# Designing a minibinder for a Shewanella YchJ-like protein

The target is a YchJ-like middle NTF2-like domain-containing protein from Shewanella.

Target sequence: MPNNLKIVCPCGHKVQDPPLLYQACCERFHSNALKANSPEQLMRSRYAAFVLHLYDYLIATHHPEFLQGLTANTLAQSPETHWLSLEVMSSSSTDLDGKVEFQAWYKDDSGINAIHEISDFQCIGGQWLYTQGEQFDAIFPKRNQTCLCGSGKKFKQCCL

Starting binder, the first template: MKIKLTKKEAKEYRKELLKEIKKYKNDPEKRYKIGEKIAEYIKQLSKLLDFDDEEYKEFIKEVIKELVKIYLYFIQGRIKSAINYLEELI

In silico complex, binder last:
Amino acid sequence: MPNNLKIVCPCGHKVQDPPLLYQACCERFHSNALKANSPEQLMRSRYAAFVLHLYDYLIATHHPEFLQGLTANTLAQSPETHWLSLEVMSSSSTDLDGKVEFQAWYKDDSGINAIHEISDFQCIGGQWLYTQGEQFDAIFPKRNQTCLCGSGKKFKQCCL
Amino acid sequence: MKIKLTKKEAKEYRKELLKEIKKYKNDPEKRYKIGEKIAEYIKQLSKLLDFDDEEYKEFIKEVIKELVKIYLYFIQGRIKSAINYLEELI
């Protein structure tokens, strides 16, 4: 499924200009050709999986003791989400544990909001896994700051 | 559950659920437990579809539909969306 996509990777990873296409970025993880080697890389690949509806990947990269009965079928029933962008604010890790703070921006009937979360990760058997996270209120750009959608326009002239 | 759910009881459940979600929105373990409670309540309400009363069954189906949407927001991590939807229902 993902191997036919000729899009910029949804994860927002900006290693170079132009940004990486999906095949050269998160597809490597979604296809199981590579495993994420950091909490941030895993988090970005999971965000891309949400955007692309790759629910088996989300289940496979979620620590089983924290899944609590969640399945790919249940996730597939989620309301359609208009994802706008991913903003990674900070990340840190040891060899075994990690944290990533991010805002995953979306739009629904009530307007624009974010999942603002500090997520915890554990490395088990060489594989990084998401566990759980603490959520916070969204921190919106100011009117004259760059828009959260990645357009390059000011927030007031784009998504505000 | 063999006794019909009333509209008042459904409204009170939504109010208590909203309070609980707001209180614990930042606590991942408590959020998980809230999700479990919602899923269990949906299961209990589904038993009320056995009543031979079409108007009542439509009421129960609507309550279940609302709770499923809240639950799905929860498992997706969209806690603010769940709160906003609940506030619209109240």
């Amino acid at each position: 499924m993902p191997n036919n996509l000729k899009i910029v990777c949804p994860c927002g990873h900006k290693v170079q200009d132009p940004p990486l296409l999906y095949q050269a970025c998160c597809e490597r993880f979604h296809s199981n050709a590579l495993k994420a080697n950091s909490p941030e890389q895993l988090m970005r690949s999971r965000y891309a999986a949400f955007v692309l509806h790759l629910y088996d990947y989300l289940i496979a990269t979620h620590h089983p003791e924290f899944l609590q009965g969640l399945t790919a079928n249940t996730l597939a029933q989620s309301p359609e989400t208009h994802w706008l962008s991913l903003e990674v604010m900070s990340s840190s890790s040891t060899d075994l544990d990690g944290k990533v703070e991010f805002q995953a921006w979306y739009k629904d009937d009530s307007g624009i909001n974010a999942i603002h979360e500090i997520s915890d990760f554990q490395c088990i058997g060489g594989q990084w896994l998401y566990t759980q996270g603490e959520q916070f209120d969204a921190i919106f750009p100011k009117r004259n700051q760059t828009c959260l959608c990645g357009s390059g326009k000011k927030f007031k002239q784009c998504c505000l | 559950m063999k006794i019909k759910l009333t509209k008042k009881e459904a409204k009170e459940y939504r109010k208590e659920l909203l309070k609980e979600i707001k209180k614990y929105k930042n606590d991942p373990e408590k959020r998980y437990k809230i999700g479990e409670k919602i899923a269990e309540y949906i299961k209990q309400l589904s038993k009320l579809l056995d009543f031979d009363d079409e108007e009542y069954k439509e009421f129960i189906k609507e309550v279940i539909k609302e709770l499923v949407k809240i639950y799905l927001y929860f498992i997706q991590g969209r806690i603010k969306s769940a709160i906003n939807y609940l506030e619209e229902l109240i």

Every structure and binding outcome here is predicted by computation, not measured.

## Round 1: K69Y/Q76F/R78Q

The starting binder has no reliable pose, so these residues have no known partners. True or false: K69Y/Q76F/R78Q strengthens modelled binding.

Prediction: False; binding is essentially unchanged. New aromatics on the binder's helix 3 and a glutamine in the following loop leave the pose uncertain. The template stays.

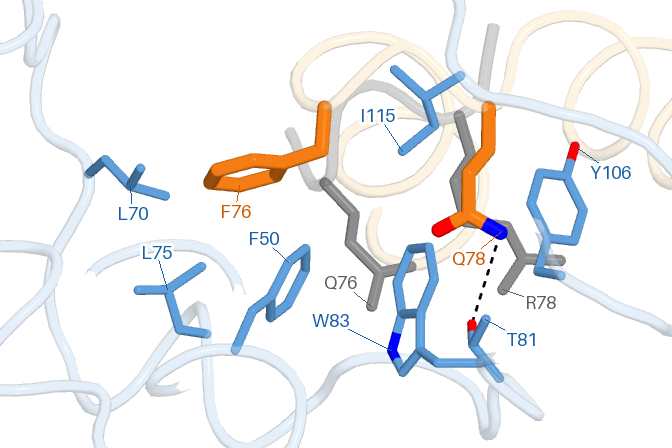
Binder mutations R78Q and Q76F near target F50, L75 and Y106, with old side chains gray, new ones orange and target residues blue. Only one of the repeated predictions is pictured each time, with dashes for its possible hydrogen bonds; the description keeps to bonds found in a majority of the models.

## Round 2: R78M

The binder's loop residue R78 still has no defined contacts. Would R78M make for a firmer predicted hold?

Prediction: Yes, firmer. A pose emerges, with M78 against target T81, Y106 and I115. This largely nonpolar patch probably suits a flexible, greasy side chain better than charged arginine or the polar glutamine of round 1. R78M enters the template.

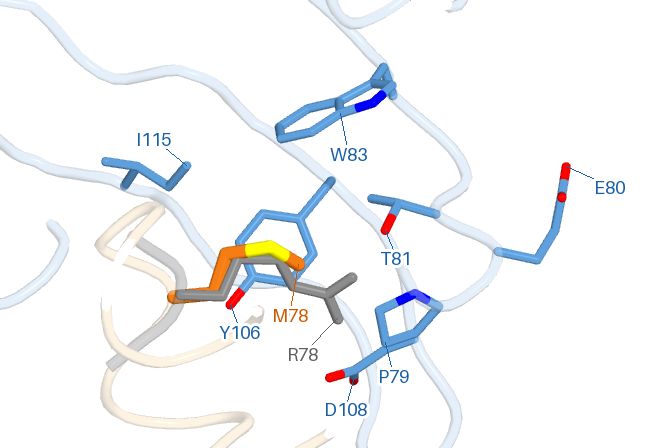
R78M beside target T81, W83, Y106 and I115.

## Round 3: Y73S

Y73, on binder helix 3, rests against target P79. How does Y73S affect the computed bound state?

Prediction: It is greatly destabilised, and no dependable pose remains. Aromatic rings stack well on proline, and serine is likely too small to replace that surface. The template keeps Y73.

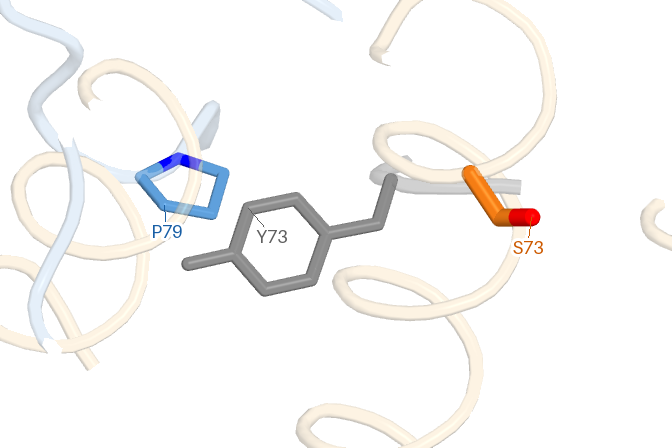
Y73S beside target P79, with the variant laid onto the template's pose.

## Round 4: R14K/Y71H/M78R

Binder R14, on helix 1, has no consistent partner; Y71, on helix 3, touches target T74; M78 sits on target T81, Y106 and I115. Does R14K/Y71H/M78R sacrifice predicted binding strength?

Prediction: Yes, and the pose becomes uncertain. Undoing round 2 is the likeliest cause, although the other mutations could contribute. The template is unchanged.

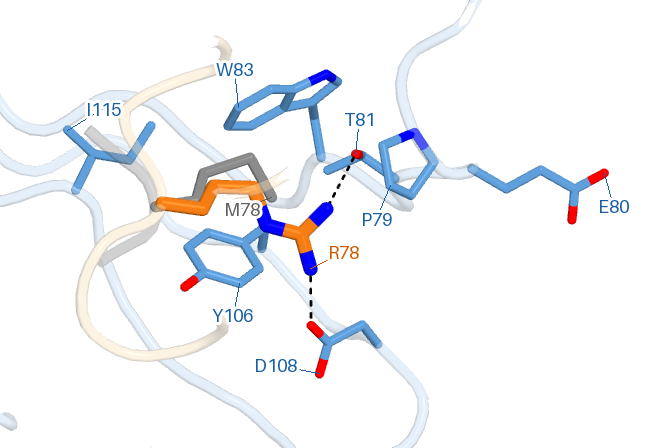
M78R beside target T81, W83, Y106 and I115.

## Round 5: N26K/Y71H/I75V

Binder loop residue N26 grazes target E134, Q135 and F136. On helix 3, Y71 meets target T74 and I75 meets target L70. True or false: N26K/Y71H/I75V improves modelled binding.

Prediction: True. K26 lies along target Q135 and F136 and forms a salt bridge with D137. H71 hydrogen-bonds to the backbone of target Q68, while V75 contacts target Q68 and L70. Elsewhere, binder R31 pairs with target E117, and binder Y32 and E36 bond to the target backbone at E65 and Q68. This polar network plausibly explains the gain, though no single mutation can claim it. All three join the template.

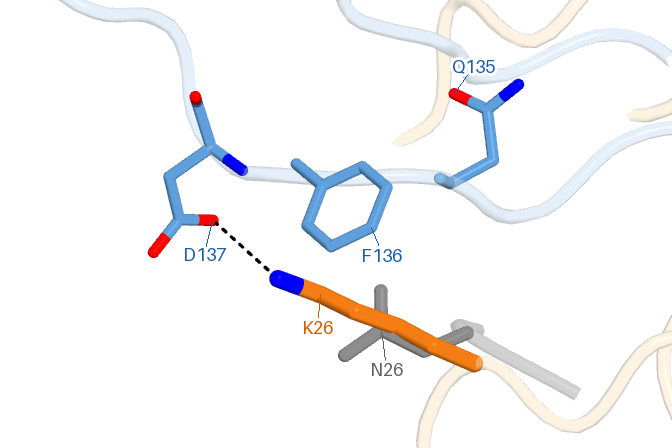
N26K beside target Q135, F136 and D137.

## Round 6: G77S

G77, in the loop after binder helix 3, only brushes target I115 and Q135. With G77S, would the binder be expected to hold more firmly?

Prediction: No, far less firmly. S77 gains a hydrogen bond to target E117, but binder R31 loses its salt bridge to that residue, and binder K26 loses target Q135 and D137. Serine may compete for E117, or distort a turn that needs glycine's flexibility. The template keeps G77.

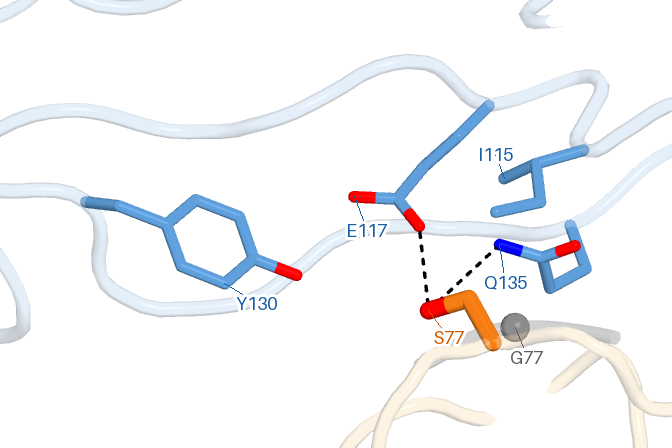
G77S beside target I115, E117, Y130 and Q135.

## Round 7: Y32F

Y32, on binder helix 2, lies against target F66 and Q68 and hydrogen-bonds to the backbone of E65. What does Y32F do to the modelled bound state?

Prediction: It is stabilised. F32 gives up the hydrogen bond but still contacts target F66 and Q68. Perhaps the hydroxyl did not repay the cost of shedding water, making nonpolar packing the more useful part. Y32F joins the template.

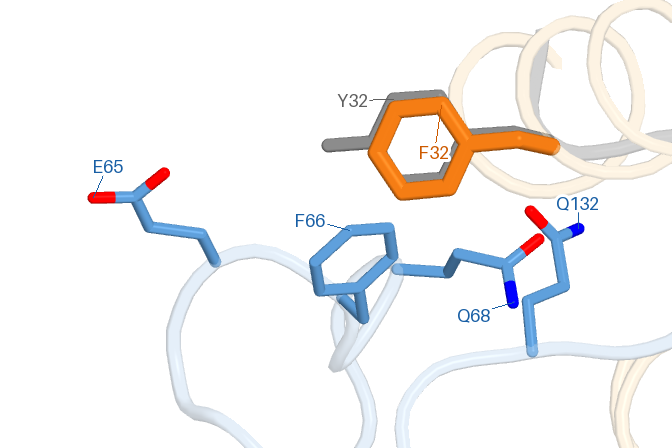
Y32F beside target E65, F66 and Q68.

## Round 8: E36N

E36, on binder helix 2, now simply leans on target Q68. Does E36N cost any predicted strength?

Prediction: No, strength is preserved. N36 also reaches target Q68, suggesting that this contact needs no negative charge. Binder P28 loses touch with target G133, at no evident cost. The template stays.

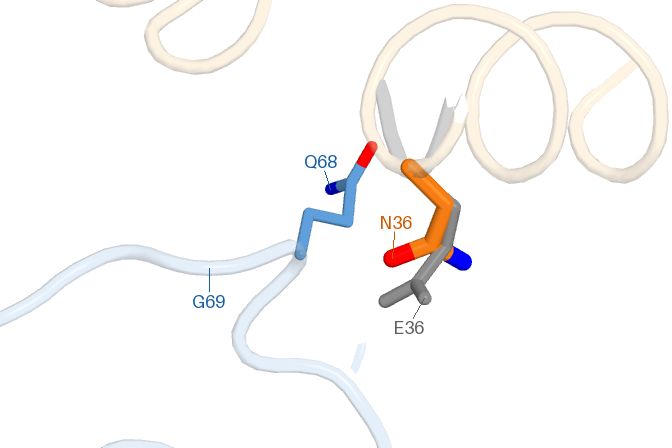
E36N beside target Q68 and G69.

## Round 9: K25H

Binder loop residue K25 has no lasting contact with the target. True or false: K25H strengthens computed binding.

Prediction: True, binding improves. Yet H25 only skims target Q135, while binder P28 loses its contact with target G133 and binder N84 its hydrogen bond to target S110. The contacts do not explain this gain. K25H enters the template.

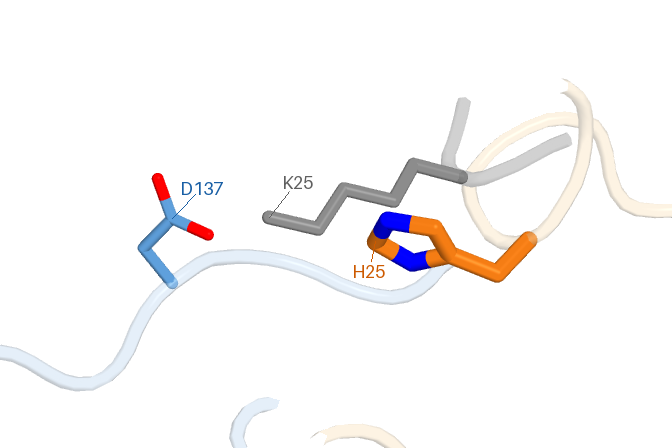
K25H near target D137.

## Round 10: E36K/K69R/S81L

Binder E36 touches target Q68, and K69 touches target P79. S81, on helix 4, hydrogen-bonds to target Y106 and D108. Would E36K/K69R/S81L tighten the predicted hold?

Prediction: No, it loosens. K36 and R69 keep the same partners, but L81 can only press against target Y106 and D108. Trading hydrogen bonds for a greasy group beside an aspartate is the likely cost, though it is not tested alone. The template is unchanged.

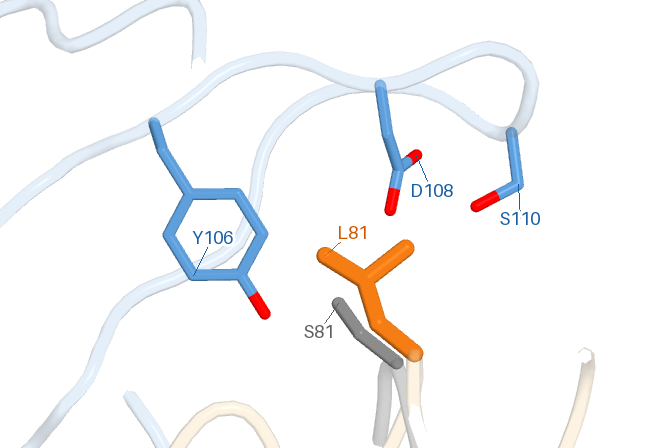
S81L beside target Y106, D108 and S110.

## Round 11: F32L/E36D/L72I

Binder F32 contacts target F66 and Q68, and E36 also meets Q68. L72, on helix 3, lies against target T74, L75 and Q77. How does F32L/E36D/L72I affect the computed bound state?

Prediction: It is essentially unaltered. L32 and D36 keep their partners, while I72 exchanges target T74 for S78. Binder P28 and N84 recover the contacts lost in round 9. These substitutions preserve nonpolar or acidic character, which may be why they are tolerated together. The template stays.

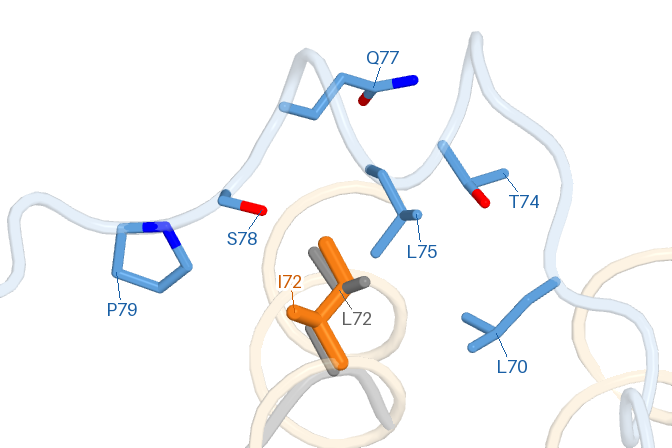
L72I beside target T74, L75, Q77 and S78.

## Round 12: E36N/V68L/N84Y

Binder E36 touches target Q68; V68, on helix 3, touches target Q77; N84, on helix 4, touches target S110. Does E36N/V68L/N84Y sacrifice modelled strength?

Prediction: No, strength improves. N36 keeps its partner, L68 extends to target T74, and Y84 covers target D109 as well as S110. Binder S81 adds a hydrogen bond to target S110. Since E36N alone was neutral earlier, the greater reach of L68, Y84 or both probably matters more. All three enter the template.

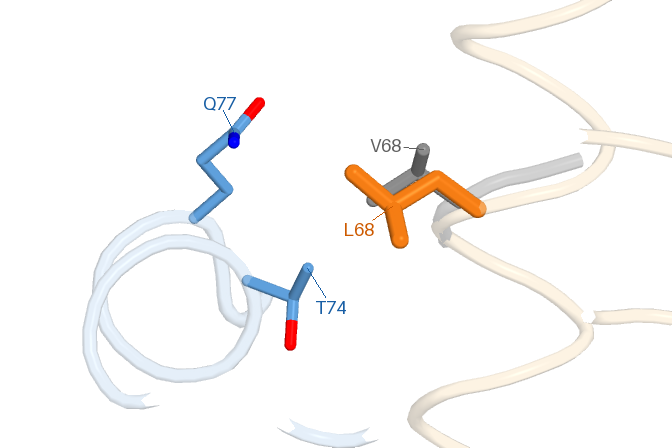
V68L beside target T74 and Q77.

## Round 13: V75A/K80M/Y84I

Binder V75 contacts target Q68 and L70. On helix 4, K80 meets target N113, and Y84 covers target D109 and S110. True or false: V75A/K80M/Y84I strengthens predicted binding.

Prediction: False; binding weakens. M80 keeps its partner, but A75 and binder N36 lose target Q68, and I84 loses target D109. Binder K26 gains target Q135 and binder Q76 gains target L75, apparently too little to offset the coverage lost with smaller side chains. The template stands.

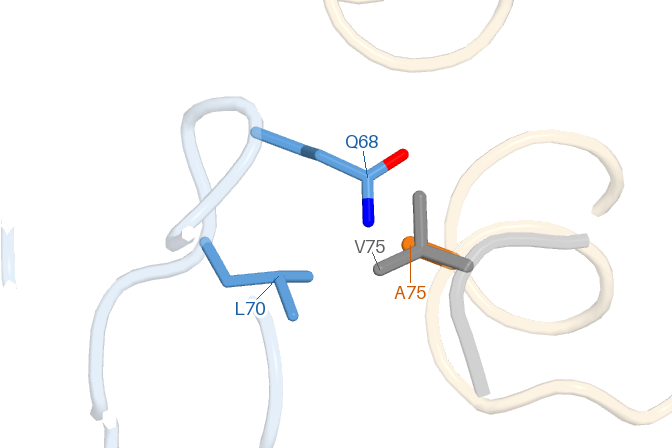
V75A beside target Q68 and L70.

## Round 14: K80E

Binder K80 rests against target N113. Would reversing its charge with K80E give a firmer expected hold?

Prediction: No, about as firm as before. E80 still meets target N113, although binder I79 slips from target Q135. Lysine, methionine and glutamate all reach this neutral partner, so the contact seems indifferent to charge. The template keeps K80.

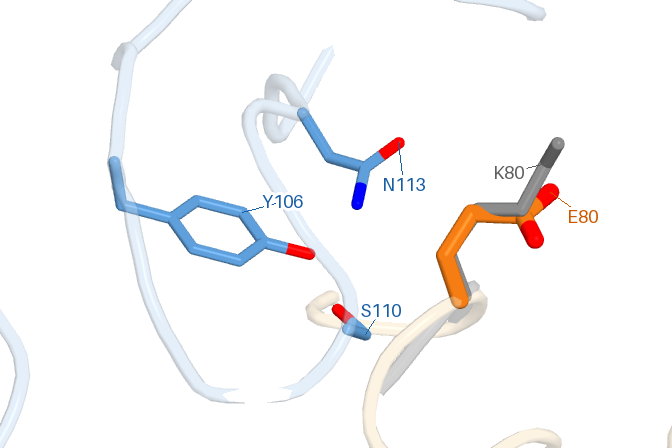
K80E near target Y106, S110 and N113.

## Round 15: H25F/K26I/H71R

Binder H25 skims target Q135, K26 forms a salt bridge with target D137, and H71 bonds to the backbone of target Q68. What does H25F/K26I/H71R do to the modelled bound state?

Prediction: It is greatly destabilised, leaving no reliable pose. Isoleucine cannot form the salt bridge, and long, charged arginine may fit histidine's site poorly, but the three effects cannot be separated. The template stays.

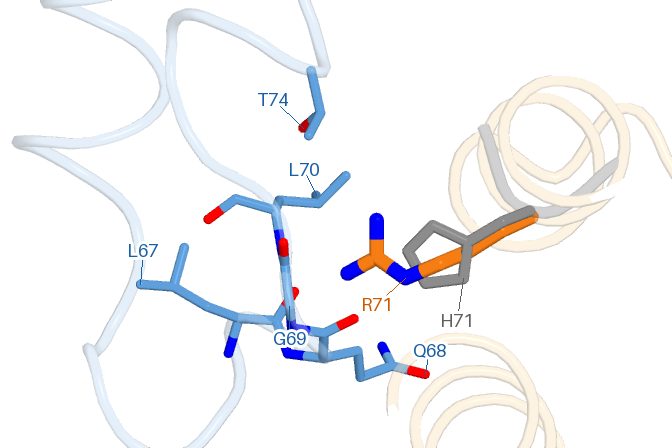
H71R beside target Q68, G69 and L70, with the variant laid onto the template's pose.

## What this target wants

The best design is the round 12 template, carrying K25H/N26K/Y32F/E36N/V68L/Y71H/I75V/R78M/N84Y. It has a confidently modelled interface and far better predicted binding than the start.

Final sequence: MKIKLTKKEAKEYRKELLKEIKKYHKDPEKRFKIGNKIAEYIKQLSKLLDFDDEEYKEFIKEVIKELLKIHLYFVQGMIKSAIYYLEELI

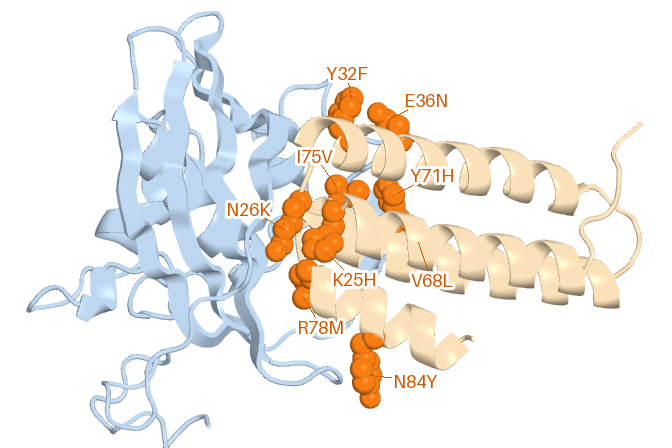
The final complex, with the target pale blue, the binder pale orange and side chains that differ from the start as orange spheres.

The predictions favor nonpolar packing at binder M78, against target T81, W83, Y106 and I115, and an aromatic at binder 73, against target P79. Nonpolar side chains also suit binder 32, by target F66, and binder 68, 72 and 75, along the target stretch from Q68 to P79. Tyrosine at binder 84 covers target D109 and S110.

Around this packing, they favor positive charges at binder 26 and 31, facing target D137 and E117; histidine at binder 71, for the target Q68 backbone; and serine at binder 81, for target Y106, D108 and S110. Histidine at binder 25 helps for unclear reasons, while binder 36 and 80 appear tolerant.

The predictions argue most clearly against serine at binder 73 or 77 and arginine at 78. Less certainly, since these mutations came in groups, they discourage shrinking binder 75 or 84 and removing the polar contacts at 26, 71 or 81.